The starting design is a 90-residue helical minibinder that lays its third and fourth helices against its target, the RsbT co-antagonist protein RsbRD N-terminal domain-containing protein from a Kiritimatiellaceae bacterium.

Target sequence: MKNLNDDHIEMIDRWLGQYNTNYPENRINDEDRVFKFFDNILQSEIQFKDRANKPSIKEGVKTVYSLLDCMSHLAPYYKRKYEHLLTPLAESLTFDIQEFESRQESKTSIGQGQVLETTLLINEWQKLTHTEPSPSKEGAFDSFVRLLYQLRDPEYHQDHHELLISRAIEMKQRMESNLGQAADRS

Starting design: SEMDEDDHKEVVEVLEKAVNAASDDLDPEVKEKAKEIVKEIAEQEDLEVIFEKALMLAQLLMDNAPDSFIKDILPVLNVLFELQDLIDSD

The two are predicted to dock like this:
């Protein structure tokens, strides 16, 4: 185990013991596979590039027009006076603000990145347990998803992922359908 | 809608790099199929069609990759993320 520390190993081993005790009919026999999976995924950080880190003419223009619209409520003298200063400032602020705010957005909602990462967990779950994952609150797959987040952050306490798991199942089904359809044509 | 030419070129380059980086870990037949999918993506202009083919590529790699390959599939997942964002913006 190249990238797992002793705490990670203990947490994974505890999860495996609890899972196999609670679900003996779908026992995970290949425990080494579980440790290898978390060794790989824990060190492989999914980095999703936010398109707002590439400021566009479209975004800059929107902000300039919004600022000029706000200035339309000023007396004509002040509008003329400040327009030459505000246009370059609006462009600069648009670039900086959008870049800054886009870095903050992903912390407050289910991101497409989390959905895509969860499709990796679904794929591994199917190979380990030979069962389909369920989005059930406090279900076995929910605990598998929680284990990943707890390995990344020991203070992690969110206890349900039903919507995330449901969206990941839909995405995984879409992936499987597309590949099966192509195989039928060949 | 049609994908921007610069974004399309970047997507194709990332996917080609990802498939090439995976070449030692994949069955040669699977590798050839993965390369064919990337070629099909390079020939498409419709954003939705490109997205569907990228989903196919992701599933192909998930089905056939050993556990150590997970880090090599992440660039494909990142492309899917970017494509979904473009579709949602459309």
């Amino acid at each position: 185990m190249k990238n797992l520390n002793d705490d990670h190993i203990e947490m994974i081993d505890r999860w495996l013991g609890q899972y196999n005790t609670n679900y003996p009919e779908n026992r995970i026999n290949d425990e080494d596979r579980v440790f290898k999976f978390f060794d790989n995924i824990l060190q492989s950080e999914i980095q999703f590039k936010d398109r707002a880190n590439k400021p566009s003419i479209k975004e800059g223009v929107k902000t300039v027009y919004s600022l000029l619209d706000c200035m339309s409520h000023l007396a004509p003298y002040y509008k003329r006076k400040y327009e030459h200063l505000l246009t370059p400032l609006a462009e600069s602020l648009t670039f900086d603000i959008q870049e800054f705010e886009s870095r903050q957005e992903s912390k407050t909602s289910i991101g497409q990145g989390q959905v895509l990462e969860t499709t990796l967990l679904i794929n591994e779950w199917q190979k380990l347990t030979h069962t389909e994952p369920s989005p059930s609150k406090e279900g076995a797959f929910d605990s598998f998803v929680r284990l990943l987040y707890q390995l990344r952050d020991p203070e992690y306490h969110q206890d349900h992922h039903e919507l995330l798991i449901s969206r990941a199942i839909e995405m995984k089904q879409r992936m499987e359908s597309n590949l099966g359809q192509a195989a039928d044509r060949s | 809608s049609e994908m921007d030419e610069d974004d399309h070129k970047e997507v194709v380059e990332v996917l080609e790099k990802a498939v090439n980086a995976a070449s030692d870990d994949l069955d040669p037949e699977v590798k050839e199929k993965a390369k064919e999918i990337v070629k099909e993506i390079a020939e498409q202009e419709d954003l939705e069609v490109i997205f569907e083919k990228a989903l196919m590529l992701a599933q192909l790699l998930m089905d056939n990759a050993p556990d150590s390959f997970i880090k090599d599939i992440l660039p494909v997942l990142n492309v899917l993320f970017e494509l979904q964002d473009l579709i949602d913006s459309d």

On binder helix 3, Leu55, Met56, Gln59 and Leu60 follow the target helix running from Lys172 to Ala182, while binder Met62 reaches across to target Thr119, Leu120 and Asn123. Helix 4 begins with a salt bridge from binder Asp67 to target Arg33. Binder Ile70, Leu74, Leu80 and Phe81 then cover a largely nonpolar target surface that includes Phe37, Ile46, Phe48 and Leu116.

None of these binders has been made or tested, so all structures and binding effects are predictions. Each variant carries mutations in the binder and is compared with the template, the best design up to that point.

## Variant 1

E52P+A65E+I73L is predicted to be very harmful. No reliable bound structure emerges, so new contacts cannot be read. Binder Glu52 makes a backbone hydrogen bond with target Asn178 in the template, and Ile73 rests against target Leu120. Proline lacks the amide hydrogen that helices rely on and may distort helix 3, although the other mutations could contribute.

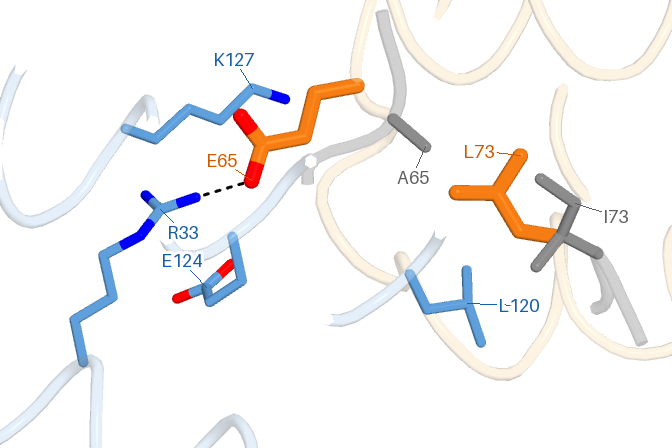
A65E and I73L near target Leu120, Glu124 and Lys127, with old side chains gray, new ones orange and target residues blue. Each close-up shows one of several predicted models, with close polar atoms joined by dashes; some don't hold up in repeat predictions, and the text doesn't count them.

## Variant 2

L60V+L77Y+N78D is predicted to be harmless. Binder Tyr77 reaches beyond target Leu120 to Ile46 and Leu116, and its hydroxyl can hydrogen-bond to target Thr119. However, the shorter Val60 only grazes target Leu179, Asp78 leaves target Phe48, and binder Met62 loses several partners. Gains and losses may cancel, and the template stays.

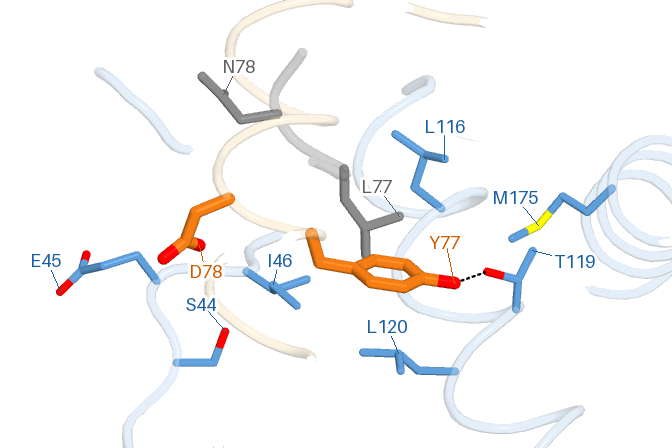
L77Y and N78D with target Ile46, Leu116, Thr119 and Leu120.

## Variant 3

E52L+S68D+K71R brings a large predicted loss. The model cannot place this variant with confidence. Binder Ser68 and Lys71 hardly engage the target in the template, leaving Glu52, beside target Asn178, as the only firm contact altered. The old contacts do not explain so large an effect.

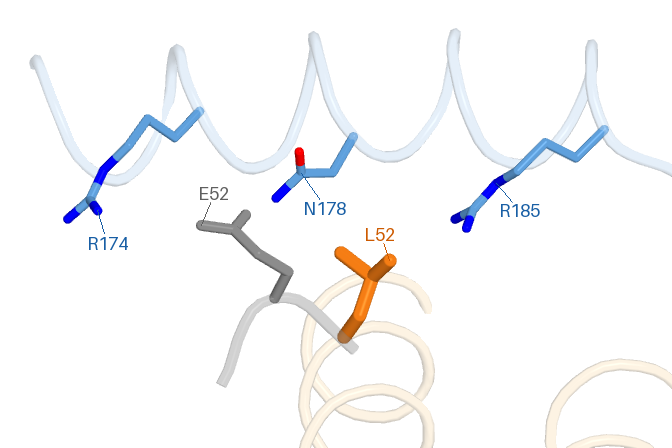
E52L beside target Arg174, Asn178 and Arg185.

## Variant 4

L55R+M56V is predicted to destabilize the complex severely. The binding mode becomes uncertain. In the template, binder Leu55 lies against target Arg174 and Met175, and Met56 against target Asn178, Leu179 and Ala182. An arginine could be repelled by target Arg174, while beta-branched valine is a poorer helix former than methionine.

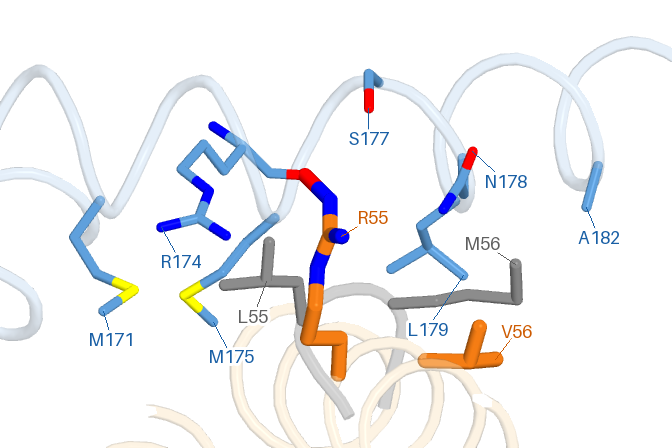
L55R and M56V facing target Arg174, Met175, Asn178 and Leu179.

## Variant 5

F51E+Q59A+D67V is predicted to be harmful. Binder position 51 loses target Arg174, and Ala59 keeps target Met175 and Leu179 but cannot hydrogen-bond to Lys172. Binder Val67 trades the salt bridge with target Arg33 for nonpolar contact with target Phe37. The whole binder also shifts, making the loss hard to assign to one mutation.

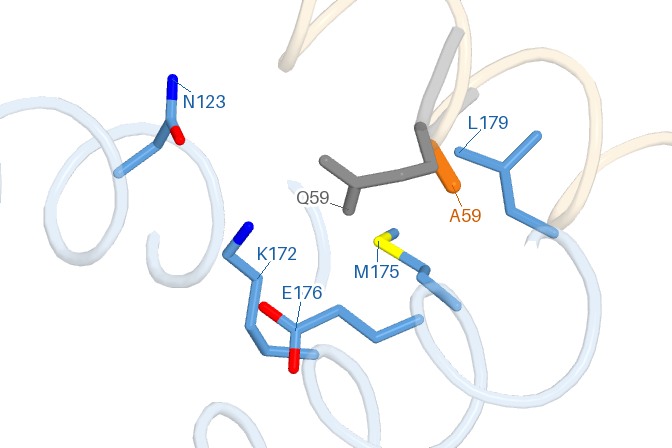
Q59A with target Lys172, Met175, Glu176 and Leu179.

## Variant 6

For E52D+L55Q+D67N, the predicted loss is large. No dependable complex is obtained. The mutations shorten binder Glu52 beside target Asn178, put a polar group where Leu55 meets target Met175, and remove the charge that pairs Asp67 with target Arg33. Each looks modest, and their effects cannot be separated here.

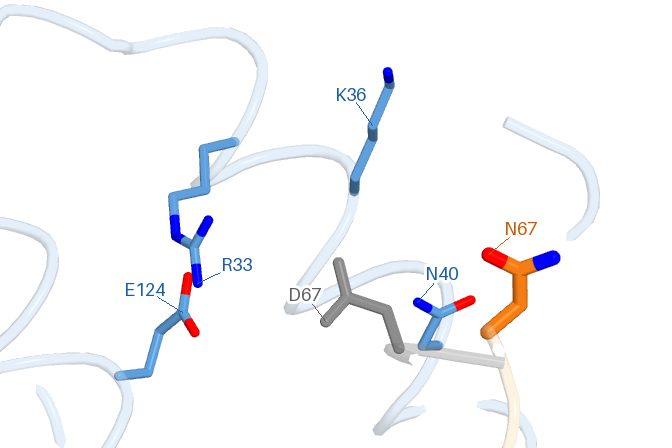
D67N near target Arg33, Lys36, Asn40 and Glu124.

## Variant 7

E52P+M62W is predicted to be strongly harmful. Its position on the target is unresolved. Flexible binder Met62 fits among target Thr119, Leu120, Asn123, Lys172 and Met175, where a rigid indole may be too bulky. Yet Pro52 also appears in variant 1, so the result need not come from tryptophan.

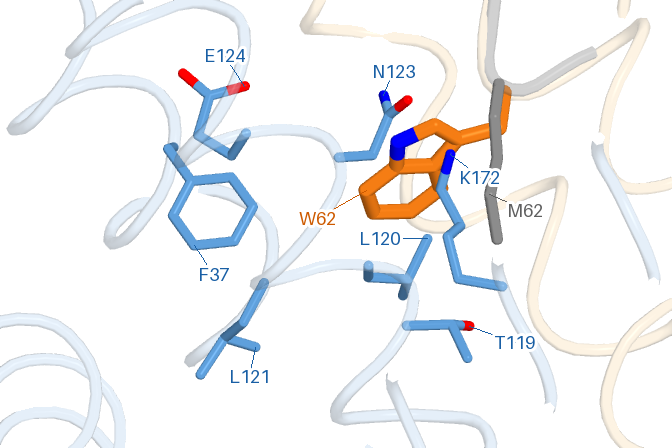
M62W, laid onto the template's pose, among target Thr119, Leu120, Asn123 and Lys172.

## Variant 8

E36R+L55Q+M56A is predicted to stabilize the complex greatly. Binder Gln55 keeps target Met175, exchanges Arg174 for Met171, and adds a hydrogen bond to target Asn178. Ala56 still touches target Asn178 and Leu179 despite its small size, while binder Arg36 merely brushes target Ser186.

A plausible reading is that alanine, a good helix former, lets helix 3 sit snugly while glutamine supplies a polar partner. No mutation is isolated, and variant 6 shows that Gln55 does not guarantee a gain. This variant becomes the template, and all three mutations carry forward.

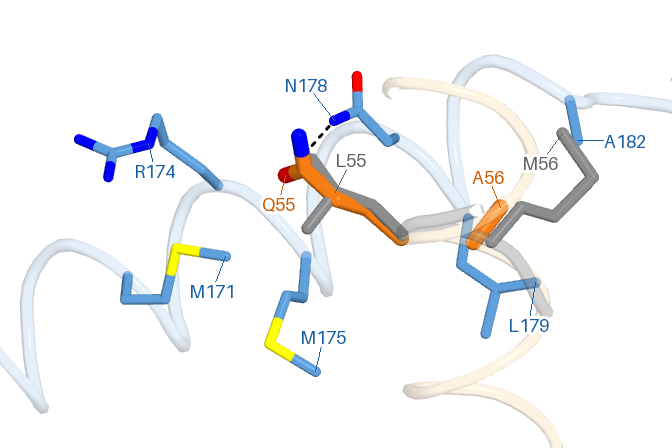
L55Q and M56A against target Met171, Met175, Asn178 and Leu179.

## Variant 9

Q55E+S68K+S89N gives a predicted loss. Binder Glu55 retains the hydrogen bond to target Asn178 and gains a salt bridge with Arg174, but leaves Met171. The other two positions remain peripheral. The cost of stripping water from a carboxylate near target Met175 may outweigh the new ion pair.

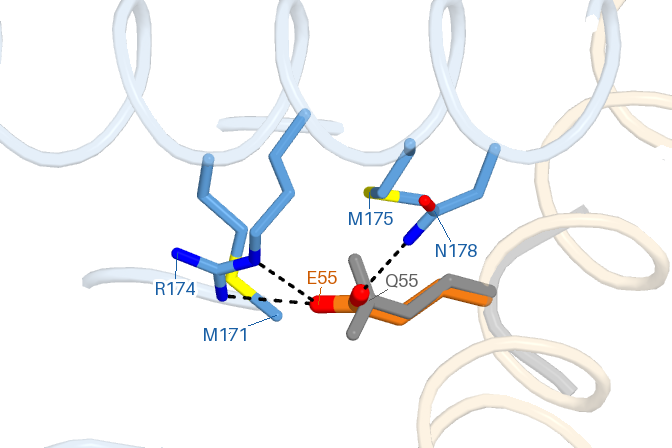
Q55E with target Met171, Arg174, Met175 and Asn178.

## Variant 10

R36Q+A56Y is predicted to destabilize the complex sharply. The model finds no convincing placement. Binder Arg36 makes only marginal contact in the template, whereas Ala56 sits directly against target Asn178 and Leu179. Crowding by the tyrosine ring therefore seems the likelier cause.

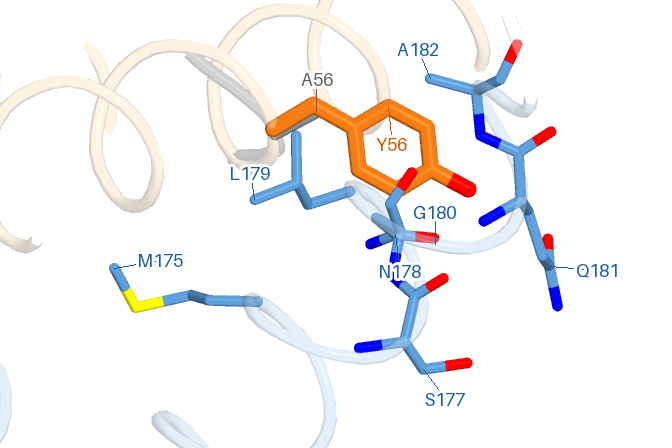
A56Y, laid onto the template's pose, beside target Asn178, Leu179 and Ala182.

## Variant 11

A large predicted loss follows Q55Y+L80Q. The bound arrangement is again uncertain. Tyrosine removes the binder amide that hydrogen-bonds to target Asn178 and adds bulk near target Met175. Glutamine puts a polar group where binder Leu80 meets target Leu116. Either could be costly.

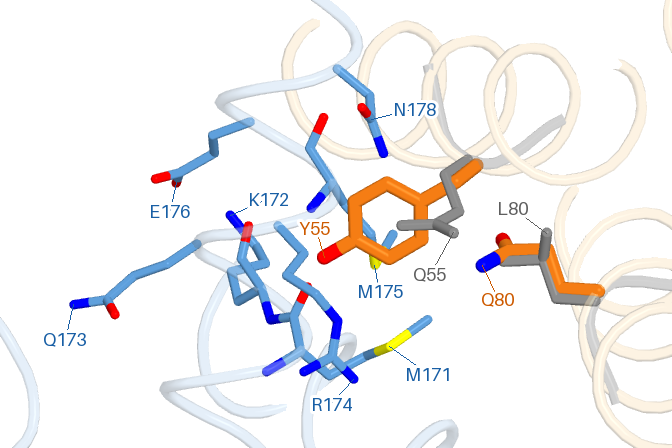
Q55Y and L80Q, laid onto the template's pose, with target Met171, Arg174, Met175 and Asn178.

## Variant 12

M62H+L74F+F81S is predicted to be very harmful. Binder His62 stays near target Thr119, Leu120 and Asn123 but loses Lys172 and Met175. Ser81 keeps only target Phe48, giving up Gln112 and Leu116. Binder Phe74 adds target Ile41, which apparently cannot compensate for thinner packing on both helices.

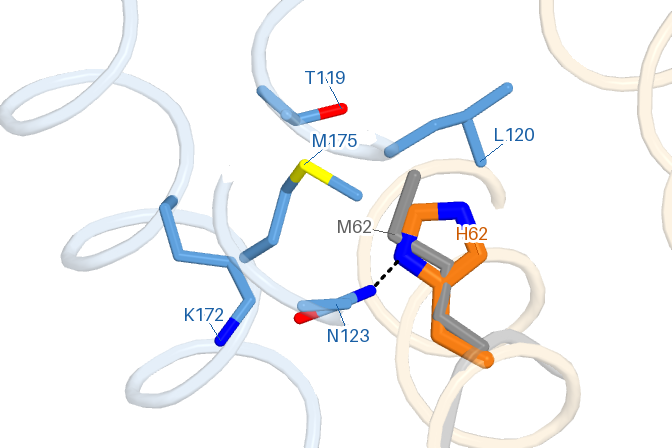
M62H among target Thr119, Leu120, Asn123, Lys172 and Met175.

## Variant 13

Q59L+F81E is predicted to leave binding essentially unchanged. Binder Leu59 retains target Met175, Glu176 and Leu179 without the hydrogen bond to Lys172. Glu81 loses target Gln112 and Leu116 but keeps Phe48 and hydrogen-bonds to the Lys49 backbone, although it approaches the like-charged target Asp50. An aromatic ring thus seems dispensable at binder position 81. The template is retained.

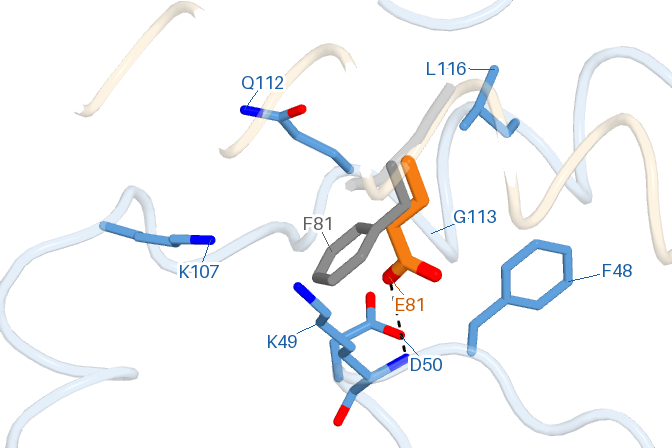
F81E beside target Phe48, Lys49, Asp50 and Gly113.

## Variant 14

D67V+P75Q is predicted to be helpful. In the current template, binder Asp67 touches target Arg33 without a salt bridge and makes a backbone hydrogen bond with target Asn40. Val67 gives up that bond and nestles against target Arg33, Lys36 and Phe37, where an aromatic ring and the aliphatic stems of the basic residues suit a nonpolar group.

Binder Gln75 makes no lasting target contact, but removing proline may regularize helix 4. Since Val67 also occurs in the unfavorable variant 5, the credit belongs to the pair. Both mutations enter the new template.

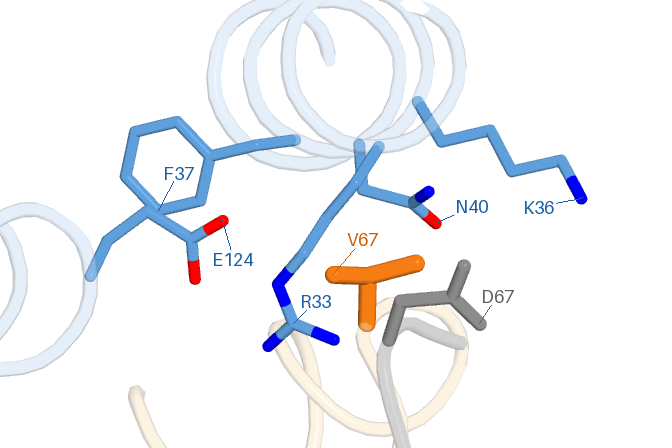
D67V against target Arg33, Lys36, Phe37 and Asn40.

## Variant 15

E52N+K71L+N78E is predicted to destabilize the complex. Binder Asn52 keeps target Asn178 and Leu71 remains marginal, while position 78 moves from target Ile46 to Gly113. Binder Leu74 also loses target Ile46, and Phe81 loses target Phe48 and Lys49. This suggests that helix 4 loosens its hold on the target loop.

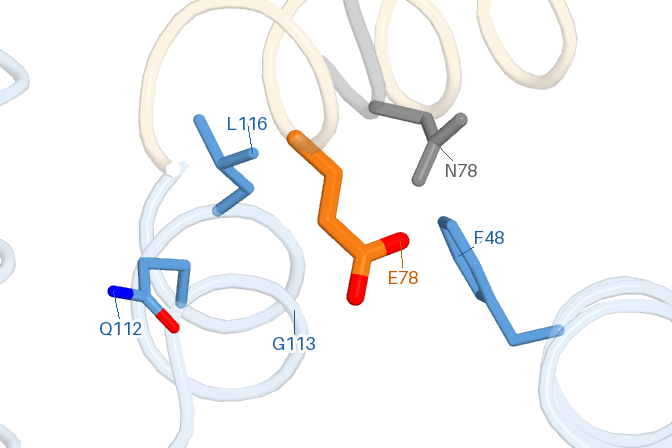
N78E, with the old binder laid onto the new pose, near target Phe48, Gly113 and Leu116.

## Variant 16

K33V+Q59V+L86Q is predicted to be harmless. Binder Val33 loses target Ala183, and position 86 stays outside the interface. Val59 cannot hydrogen-bond to target Asn123 or Lys172, but preserves packing with Met175, Glu176 and Leu179. As with Leu59, those bonds appear expendable, perhaps helped by a new one between binder Asp63 and target Asn123. The template stands.

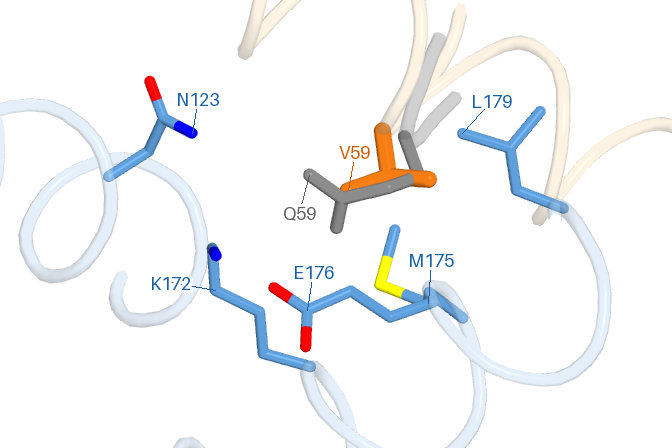
Q59V with target Asn123, Lys172, Met175 and Leu179.

## Variant 17

With V67E+L80G comes a large predicted loss. Binder Glu67 forms a salt bridge with target Arg33 but also lies near the negative target Glu124. Gly80 abandons target Leu116, and glycine tends to weaken helices. Together with variant 11, this points toward a role for binder Leu80, though neither variant changes it alone.

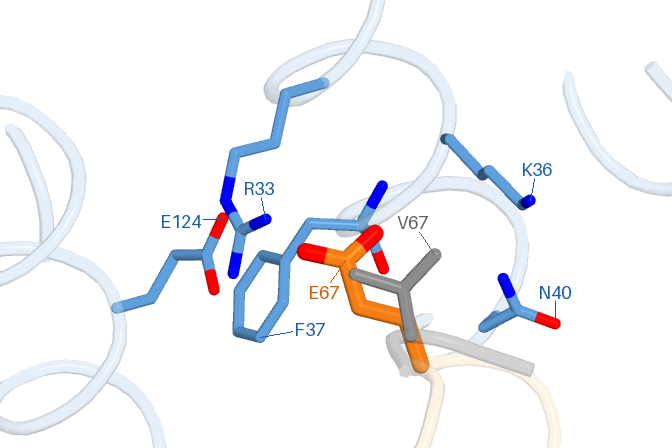
V67E near target Arg33, Phe37 and Glu124.

## Variant 18

S68G+L74I is predicted to be neutral. Binder position 68 only skims target Asn40 before and after. Ile74 keeps target Leu120 and exchanges Ile46 for Ser44 and Phe48, so this nonpolar patch seems to accept either isomer. Neither mutation is kept.

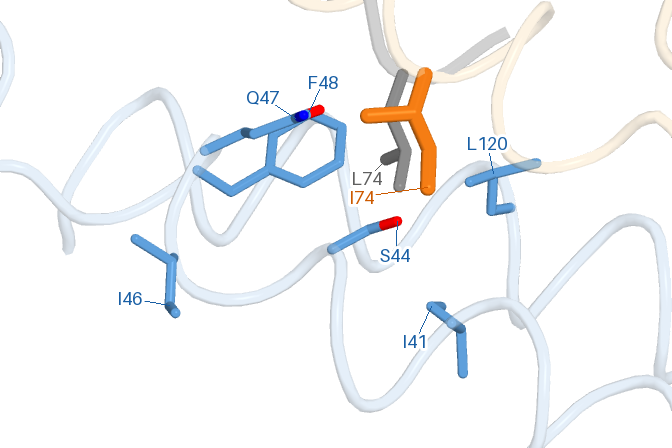
L74I among target Ser44, Ile46, Phe48 and Leu120.

## What the predictions favor

The best design overall is variant 14, which differs from the start by E36R+L55Q+M56A+D67V+P75Q. It represents a large predicted gain, and its interface is modelled with confidence.

Final design: SEMDEDDHKEVVEVLEKAVNAASDDLDPEVKEKAKRIVKEIAEQEDLEVIFEKAQALAQLLMDNAPVSFIKDILQVLNVLFELQDLIDSD

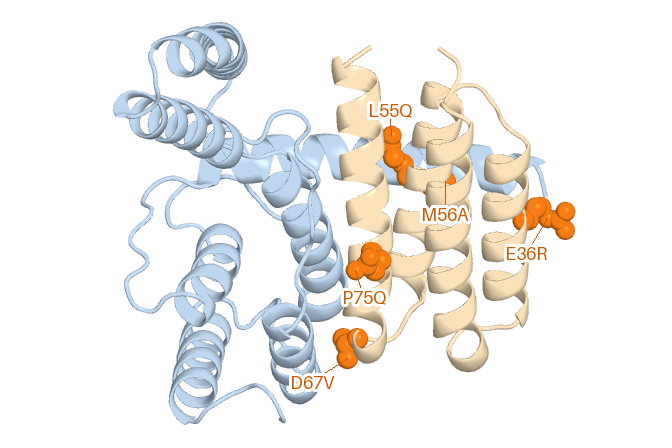
The final complex, with the target pale blue, the binder pale orange and side chains that differ from the start as orange spheres.

Along binder helix 3, the predictions favor a neutral amide at 55 to meet target Met175 and Asn178, small alanine at 56 against target Leu179, and flexible methionine at 62 beside target Thr119 and Leu120. Position 59 accepts glutamine, leucine or valine, all of which cover target Met175, Glu176 and Leu179.

Along binder helix 4, they favor nonpolar side chains: Val67 and Ile70 at target Phe37, leucine or isoleucine at 74 near target Leu120, and Leu80 against target Leu116. Position 81 appears to need enough reach to engage target Phe48 and its neighbors, as phenylalanine and glutamate do.

Because mutations always come in groups, the cautions are inferences. The predictions argue against replacing binder Glu52, introducing proline into the contact helices, placing aromatic bulk at 55, 56 or 62, and making 80 polar or tiny. Added salt bridges from binder positions 55 and 67 both accompany predicted losses, so close packing with a well-placed hydrogen bond looks the safer choice for this target.